Substitutions in a nanobody against a HipA domain protein

Our target is a HipA N-terminal subdomain 1 domain-containing protein from the FCB group.

Here is its sequence: MISISTLKKILSRQDGREQLRTPKHEEANLRLQYRKLDVGYLSLYDGKWHFEYTDDFRCQTNVCPLIDFPHTDKPYESEVLWPFFAIRIPGLGQPAVQRVIREENLDKHNEAQLLKRFGKMTIANPFILTPISQE

And here is the starting nanobody, numbered sequentially like the target: EVQLVESGGGLVQAGGSLRLSCAASGFTVDDANVDWYRQAPGKQRVVVASITTNDRIDYSNSVKGRFTISRDNAKNTVYLQMNSLKPEDTAVYYCAAIDFERIDEANFEYWGQGTQVTVSS

Modelled complex:
Amino acid sequence: MISISTLKKILSRQDGREQLRTPKHEEANLRLQYRKLDVGYLSLYDGKWHFEYTDDFRCQTNVCPLIDFPHTDKPYESEVLWPFFAIRIPGLGQPAVQRVIREENLDKHNEAQLLKRFGKMTIANPFILTPISQE
Amino acid sequence: EVQLVESGGGLVQAGGSLRLSCAASGFTVDDANVDWYRQAPGKQRVVVASITTNDRIDYSNSVKGRFTISRDNAKNTVYLQMNSLKPEDTAVYYCAAIDFERIDEANFEYWGQGTQVTVSS
Repeated sequence: MISISTLKKILSRQDGREQLRTPKHEEANLRLQYRKLDVGYLSLYDGKWHFEYTDDFRCQTNVCPLIDFPHTDKPYESEVLWPFFAIRIPGLGQPAVQRVIREENLDKHNEAQLLKRFGKMTIANPFILTPISQE
Repeated sequence: EVQLVESGGGLVQAGGSLRLSCAASGFTVDDANVDWYRQAPGKQRVVVASITTNDRIDYSNSVKGRFTISRDNAKNTVYLQMNSLKPEDTAVYYCAAIDFERIDEANFEYWGQGTQVTVSS
């Protein structure tokens, strides 16, 4: 009989995302934009994801706060990447995605590398997420 | 049609300087984010300098203080002034742009072909 853990392994191989890890030693910094509006910054350091809105976002009323970040004047911190960003990583079972991972020497388990490579756009929302220099 | 053309790469001695240019056509650099990436042999492509439509500038720690990104809207060009070059700066340098006037199109992100920078010791 297939164990529950074996069944979860089989199902996760079809999508691939359950094997993603937040790297503890890697740093990342990404800018979130809506059109020309700088919305916020997503950072990874010390194994934790951080998100913070910009002053530009706080000073306007045309774009509502993101569902995951309802308060615009506080920083956010999580050991788990928020859904708003996580959905930007495509299904890793796709041949085209696998080809890019192989050709560019990406670590298919490294959530930060995959987010930087694939997460610029998503069909789920009009926000653009761009890697930027680390401070 | 949209094009980005890098120029200004070459061979330079350590401690020297180079100025890279990223000339844009088909869109206005004033309405775009423009980033400089580099890819060293056997390494992943990484961003080293960025300038936004709002003139926010960011540098990687490895180049901060030595590299300066700037935009010349009259020439529709973005520059990367590279000073105090080191052998570890050897890479292919690419400019990339996100054109916010085209954000609803499938191909609103554009890349140049790259320019080689080689810093000898």

Every structure and binding outcome here is a computed prediction, and nothing has been measured.

The first mutant carries D31R and E109Y, and in the prediction it seems to hurt binding. In the starting binder, Asp31 forms a salt bridge with the target's Lys36, and Glu109 forms one with the target's Lys120. The mutant cannot be placed reliably, so its contacts are unknown. Removing both acids and bringing an arginine near a lysine plausibly spoils the charge pairing.

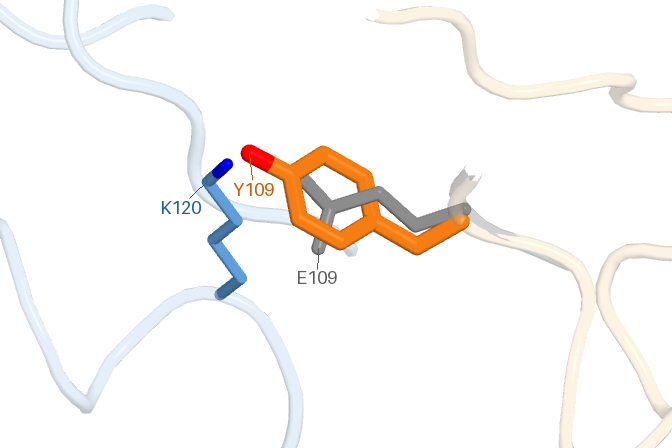
E109Y is laid onto the earlier pose beside target Lys120, with the old side chain gray, the new one orange and the target residue blue. The close-ups each come from a single predicted structure, whose polar contacts are dashed; the discussion ignores those that don't recur across predictions.

With T52H and E109W, the binder is predicted to associate less readily than the running best, still our starting design. Binder Thr52 originally rests against target Arg31, while binder Glu109 pairs with target Lys120. No dependable pose emerges for the mutant, and either the added bulk or the lost charge could be responsible.

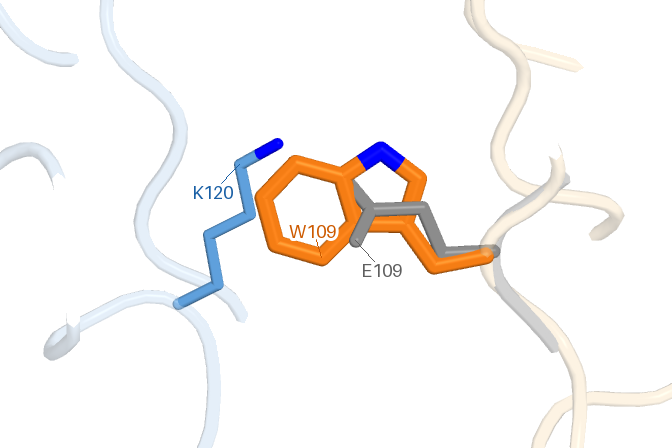
E109W is overlaid on the earlier pose, next to target Lys120.

After R56M and E109D, the modelled interface is plausibly less stable. The binder's Arg56 makes a salt bridge to target Asp38, and both touches and hydrogen bonds to target Tyr41. Methionine lacks that polar head, and aspartate at 109 keeps the charge but shortens its reach. The new pose is uncertain, so these remain possible explanations.

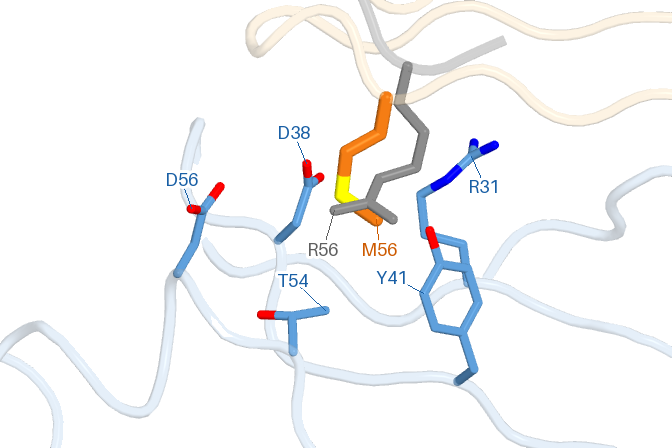
R56M is shown with target Arg31, Asp38 and Tyr41.

N33G, on its own, seems to hurt predicted binding. Binder Asn33 hydrogen bonds to target Gln33, and glycine has no side chain to do so. It may also loosen the first binding loop, CDR1, though we have no trustworthy pose to check.

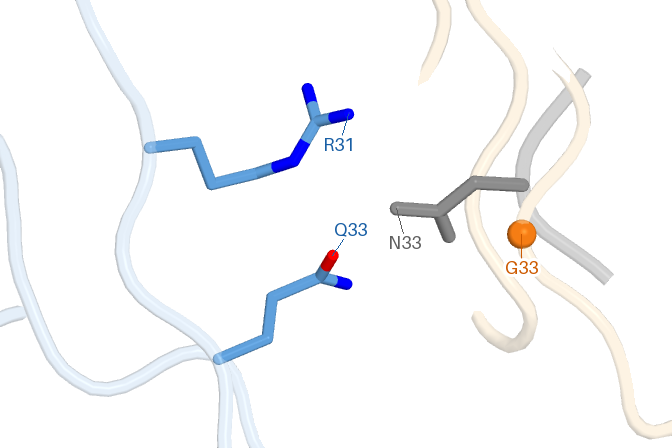
N33G appears beside target Arg31 and Gln33.

Next come F100L and I103L, and this mutant is expected to associate less readily than the running best. Both sit in the binder's CDR3 loop, where Phe100 lies against target Gln33 and Arg35, and Ile103 against target Ile128. The leucines are hydrophobic too, yet the binder finds no clear placement, which suggests that shape matters at one or both positions.

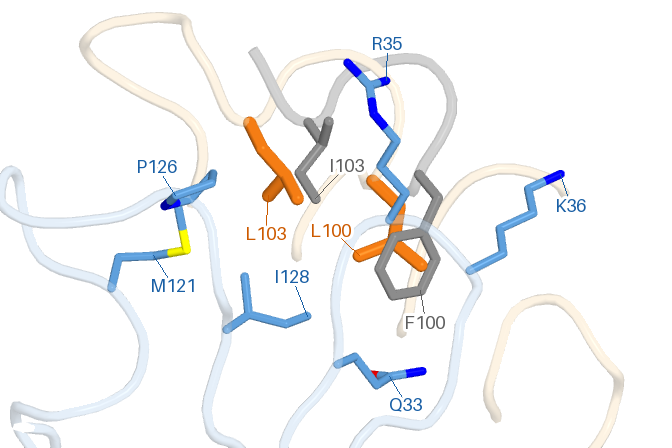
F100L and I103L are shown with target residues including Gln33, Arg35 and Ile128.

With R56W alone, the computed interface is plausibly less stable, and the pose is unresolved. Tryptophan could in principle lie against target Tyr41, but it cannot replace the salt bridge to target Asp38. Together with the methionine mutant, this suggests that binder position 56 benefits from a positive charge.

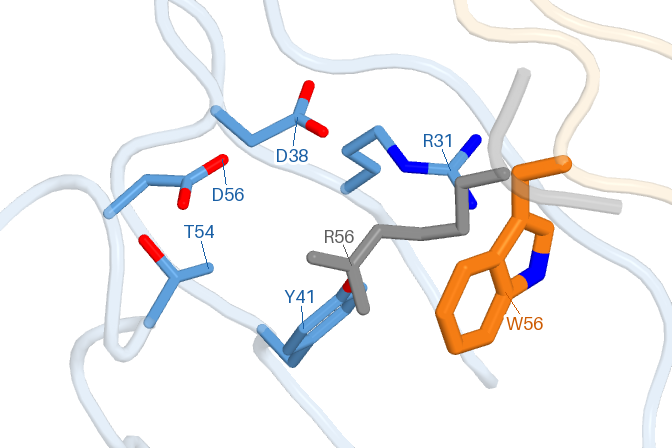
R56W is drawn among target Arg31, Asp38 and Tyr41.

The pair D31Q and F108L seems not to matter for predicted binding. Binder Gln31 holds target Lys36 by a hydrogen bond in place of the salt bridge. Binder Phe108 lay against target Met121 and Ile128, whereas leucine only grazes Met121. Meanwhile, the binder's framework gains contacts with target Glu103, Glu104 and Asn105, which may offset those losses. We keep the starting design.

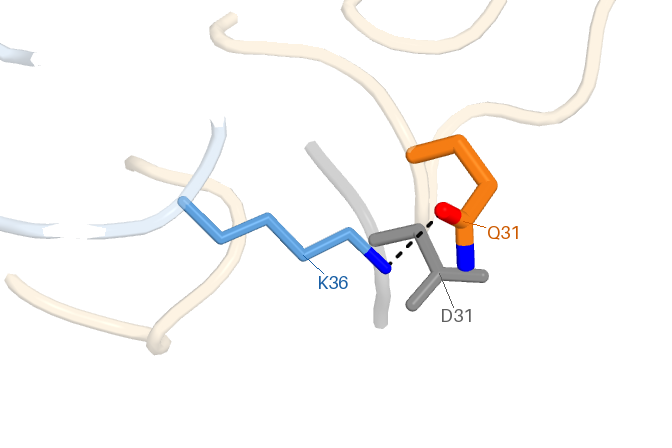
D31Q is shown facing target Lys36.

Now take F100M, which is predicted to associate more readily than the running best. Methionine keeps the contacts that phenylalanine made with target Gln33 and Arg35, and also reaches target Ile128. A flexible, unbranched chain probably follows this surface better than a rigid ring. Elsewhere, binder Asp35 gains a salt bridge to target Lys120, and the framework gains hydrogen bonds to target Glu103 and Asn105. We carry F100M forward.

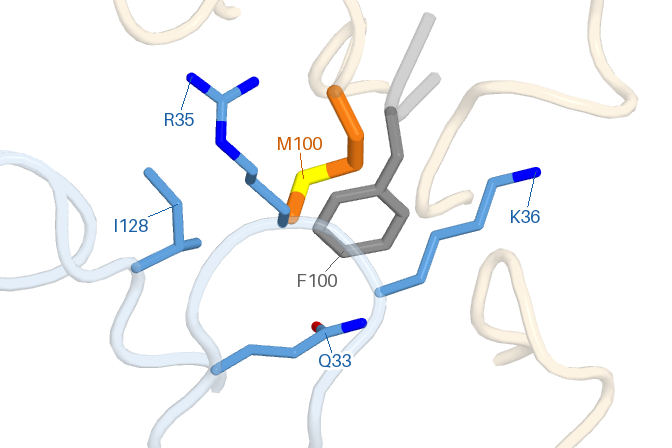
F100M appears with target Gln33, Arg35, Lys36 and Ile128.

Adding T53S and I103V gives a modelled interface that is plausibly far more stable. Binder Thr53 leaned on target Lys36, while serine hydrogen bonds to target Gln33 and the backbone of Arg35. Binder Ile103 touched target Arg35 and Ile128, while the smaller valine settles against target Tyr34, Pro126 and Ile128, a largely nonpolar patch that should suit it. Binder Asp30 also gains a salt bridge to target Lys36, although the framework's new hydrogen bonds disappear. We cannot divide the credit, and both substitutions join the running best.

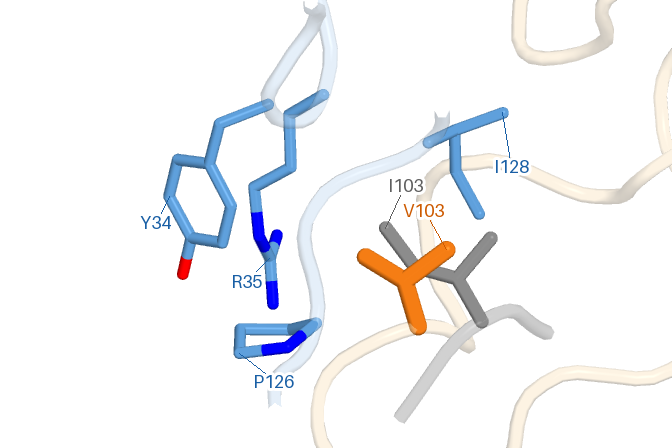
I103V is shown with target Tyr34, Arg35, Pro126 and Ile128.

The reversal M100F seems to hurt predicted binding badly. Methionine spans target Gln33, Arg35 and Ile128, and with the ring restored there is no reliable pose. The preference for methionine over phenylalanine therefore holds in this background too.

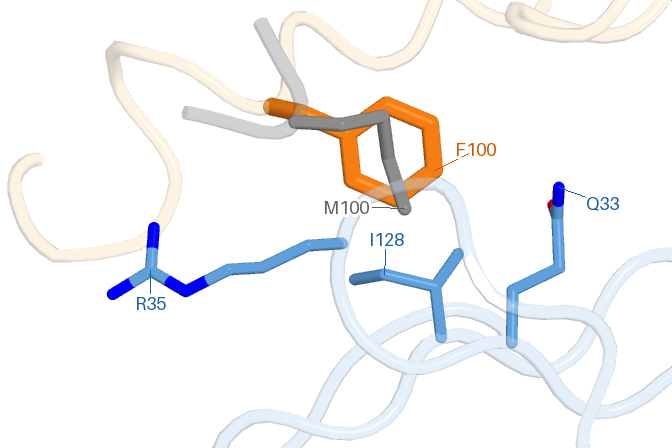
M100F is drawn beside target Gln33, Arg35 and Ile128.

The mutant with T52L and D104G is expected to associate less readily than the running best. Leucine makes fuller contact with target Arg31 than threonine did. But binder Asp104 touched and hydrogen bonded to target Tyr34 and paired with target Arg35, and glycine keeps none of this. Binder Asp30 and Asp31 also lose their salt bridges to target Lys36. These losses apparently outweigh the added packing and some new framework contacts.

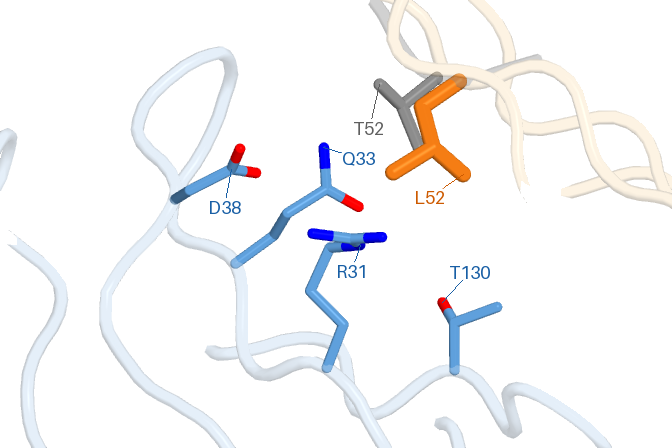
T52L appears with target Arg31, Gln33, Asp38 and Thr130.

After S53V and Y59S, the computed interface is plausibly more stable. Binder Val53 gives up serine's hydrogen bonds and rests against target Lys36, whose long hydrocarbon stem may suit it, while binder Asn54 stops packing there. Binder position 59 only brushes target Ser133, before and after. The contacts do not clearly explain the gain, but both substitutions go forward.

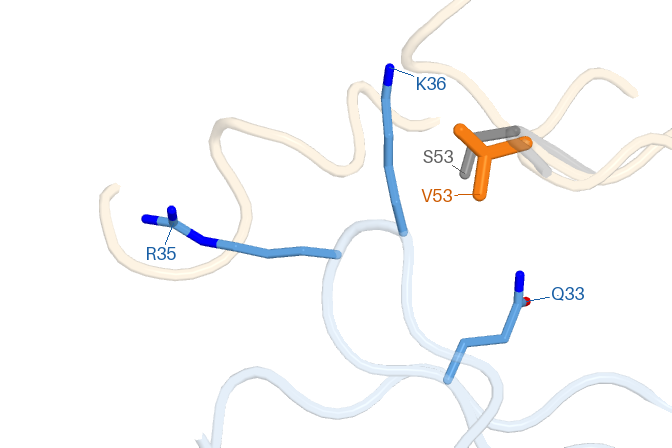
S53V is shown beside target Gln33, Arg35 and Lys36.

D104W seems to hurt predicted binding greatly. Tryptophan still touches and hydrogen bonds to target Tyr34, and it adds contact with target Pro126, but the salt bridge to target Arg35 is gone. Its bulk may sit poorly in the loop, perhaps compounded by the lost charge. Notice that touching more of the target need not improve a design.

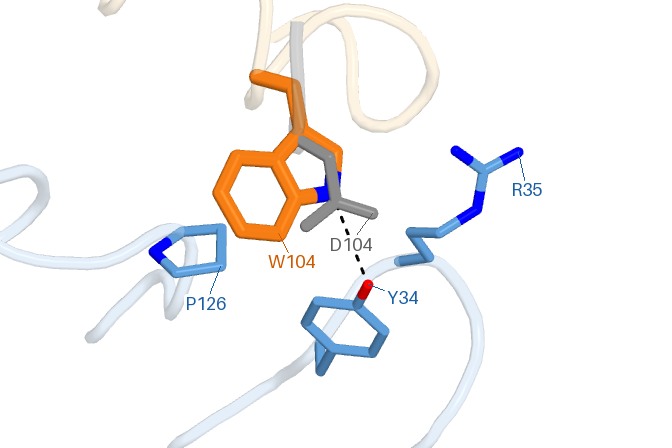
D104W is drawn with target Tyr34, Arg35 and Pro126.

With D30P and D104N, the binder is predicted to associate far less readily than the running best. Binder Asp30 only grazed target Lys36, and proline makes no lasting contact. Asparagine at 104 is nearly the size of aspartate, yet it lets go of target Tyr34 and Arg35, and binder Arg56 also loses its packing against target Arg31. This points toward a preference for aspartate at 104, though proline could also be distorting CDR1.

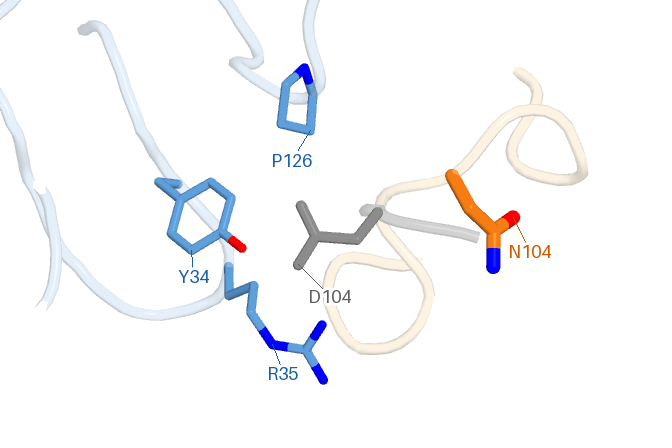
D104N appears beside target Tyr34, Arg35 and Pro126.

After D31Q and M100I, the modelled interface is plausibly much less stable. Glutamine again trades the salt bridge to target Lys36 for a hydrogen bond. Isoleucine keeps target Arg35 and Ile128 but touches Lys36 instead of Gln33, and binder Asp104 loses its hydrogen bond to target Tyr34. Since D31Q was tolerated in an earlier pair, suspicion falls on the branched isoleucine, although this mutant does not isolate it.

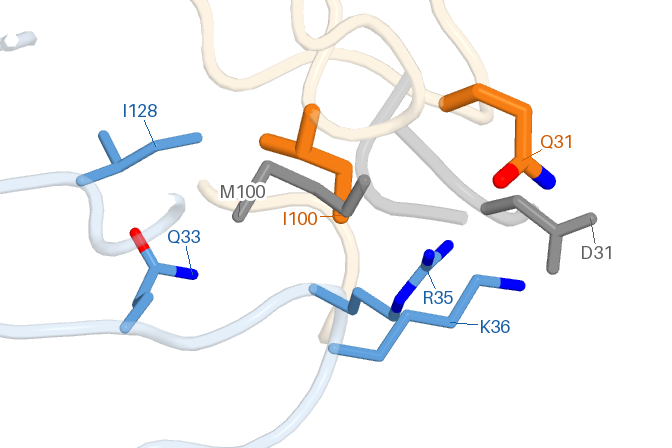
M100I and D31Q are shown with target Gln33, Arg35, Lys36 and Ile128.

Together, D31W and E109M seem not to matter for predicted binding. Binder Trp31 lies against target Arg35 and Lys36, and binder Met109 against target Lys120, so packing replaces the salt bridges to those lysines and may compensate for them. Binder Asp104 also loses its salt bridge to target Arg35, which suggests that this bridge alone does not explain the value of that aspartate. The running best stays as it is.

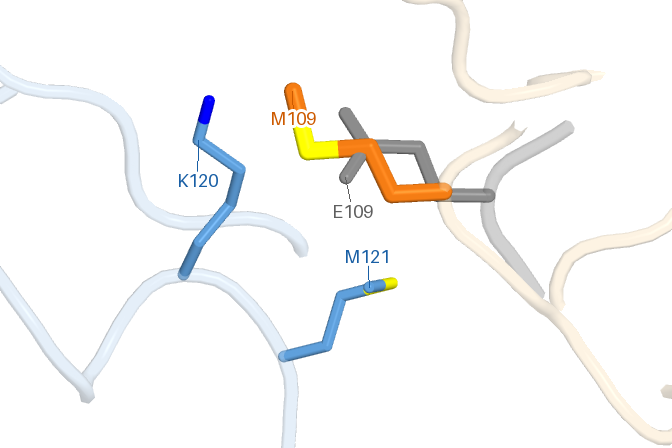
E109M is drawn beside target Lys120 and Met121.

The best design overall thus carries T53V, Y59S, F100M and I103V, and it is predicted to bind far better than the starting nanobody, with a confidently modelled interface.

Here is its sequence: EVQLVESGGGLVQAGGSLRLSCAASGFTVDDANVDWYRQAPGKQRVVVASITVNDRIDSSNSVKGRFTISRDNAKNTVYLQMNSLKPEDTAVYYCAAIDMERVDEANFEYWGQGTQVTVSS

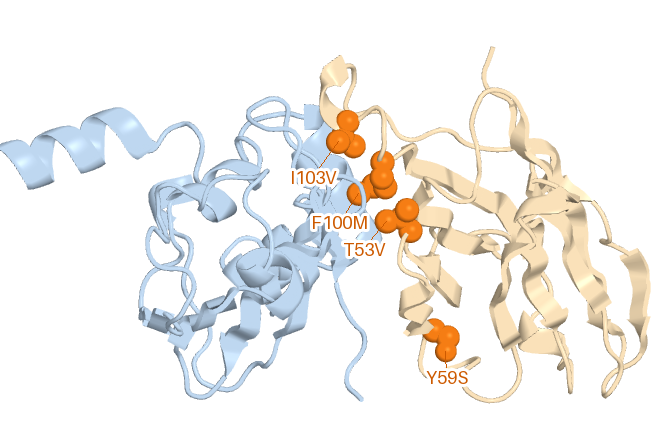
The whole final complex shows the target in pale blue and the binder in pale orange, with side chains that differ from the start as orange spheres.

So what does this target want from a binder? The predictions favor a CDR3 with flexible methionine at 100, spanning target Gln33, Arg35 and Ile128, and aspartate at 104, meeting target Tyr34 and Arg35. They also favor compact valines at 103, against target Tyr34, Pro126 and Ile128, and at 53, against target Lys36, though each arrived with a partner substitution.

Around that core, they favor keeping binder Asn33 for target Gln33 and binder Arg56 for target Asp38. Acids at binder positions 31, 35 and 109 complement target Lys36 and Lys120, although tryptophan at 31 with methionine at 109 does about as well. The changes to avoid, on these predictions, are a ring or probably a branched chain at 100, replacing the aspartate at 104, stripping the side chain from 33, and putting a neutral hydrophobic residue at 56.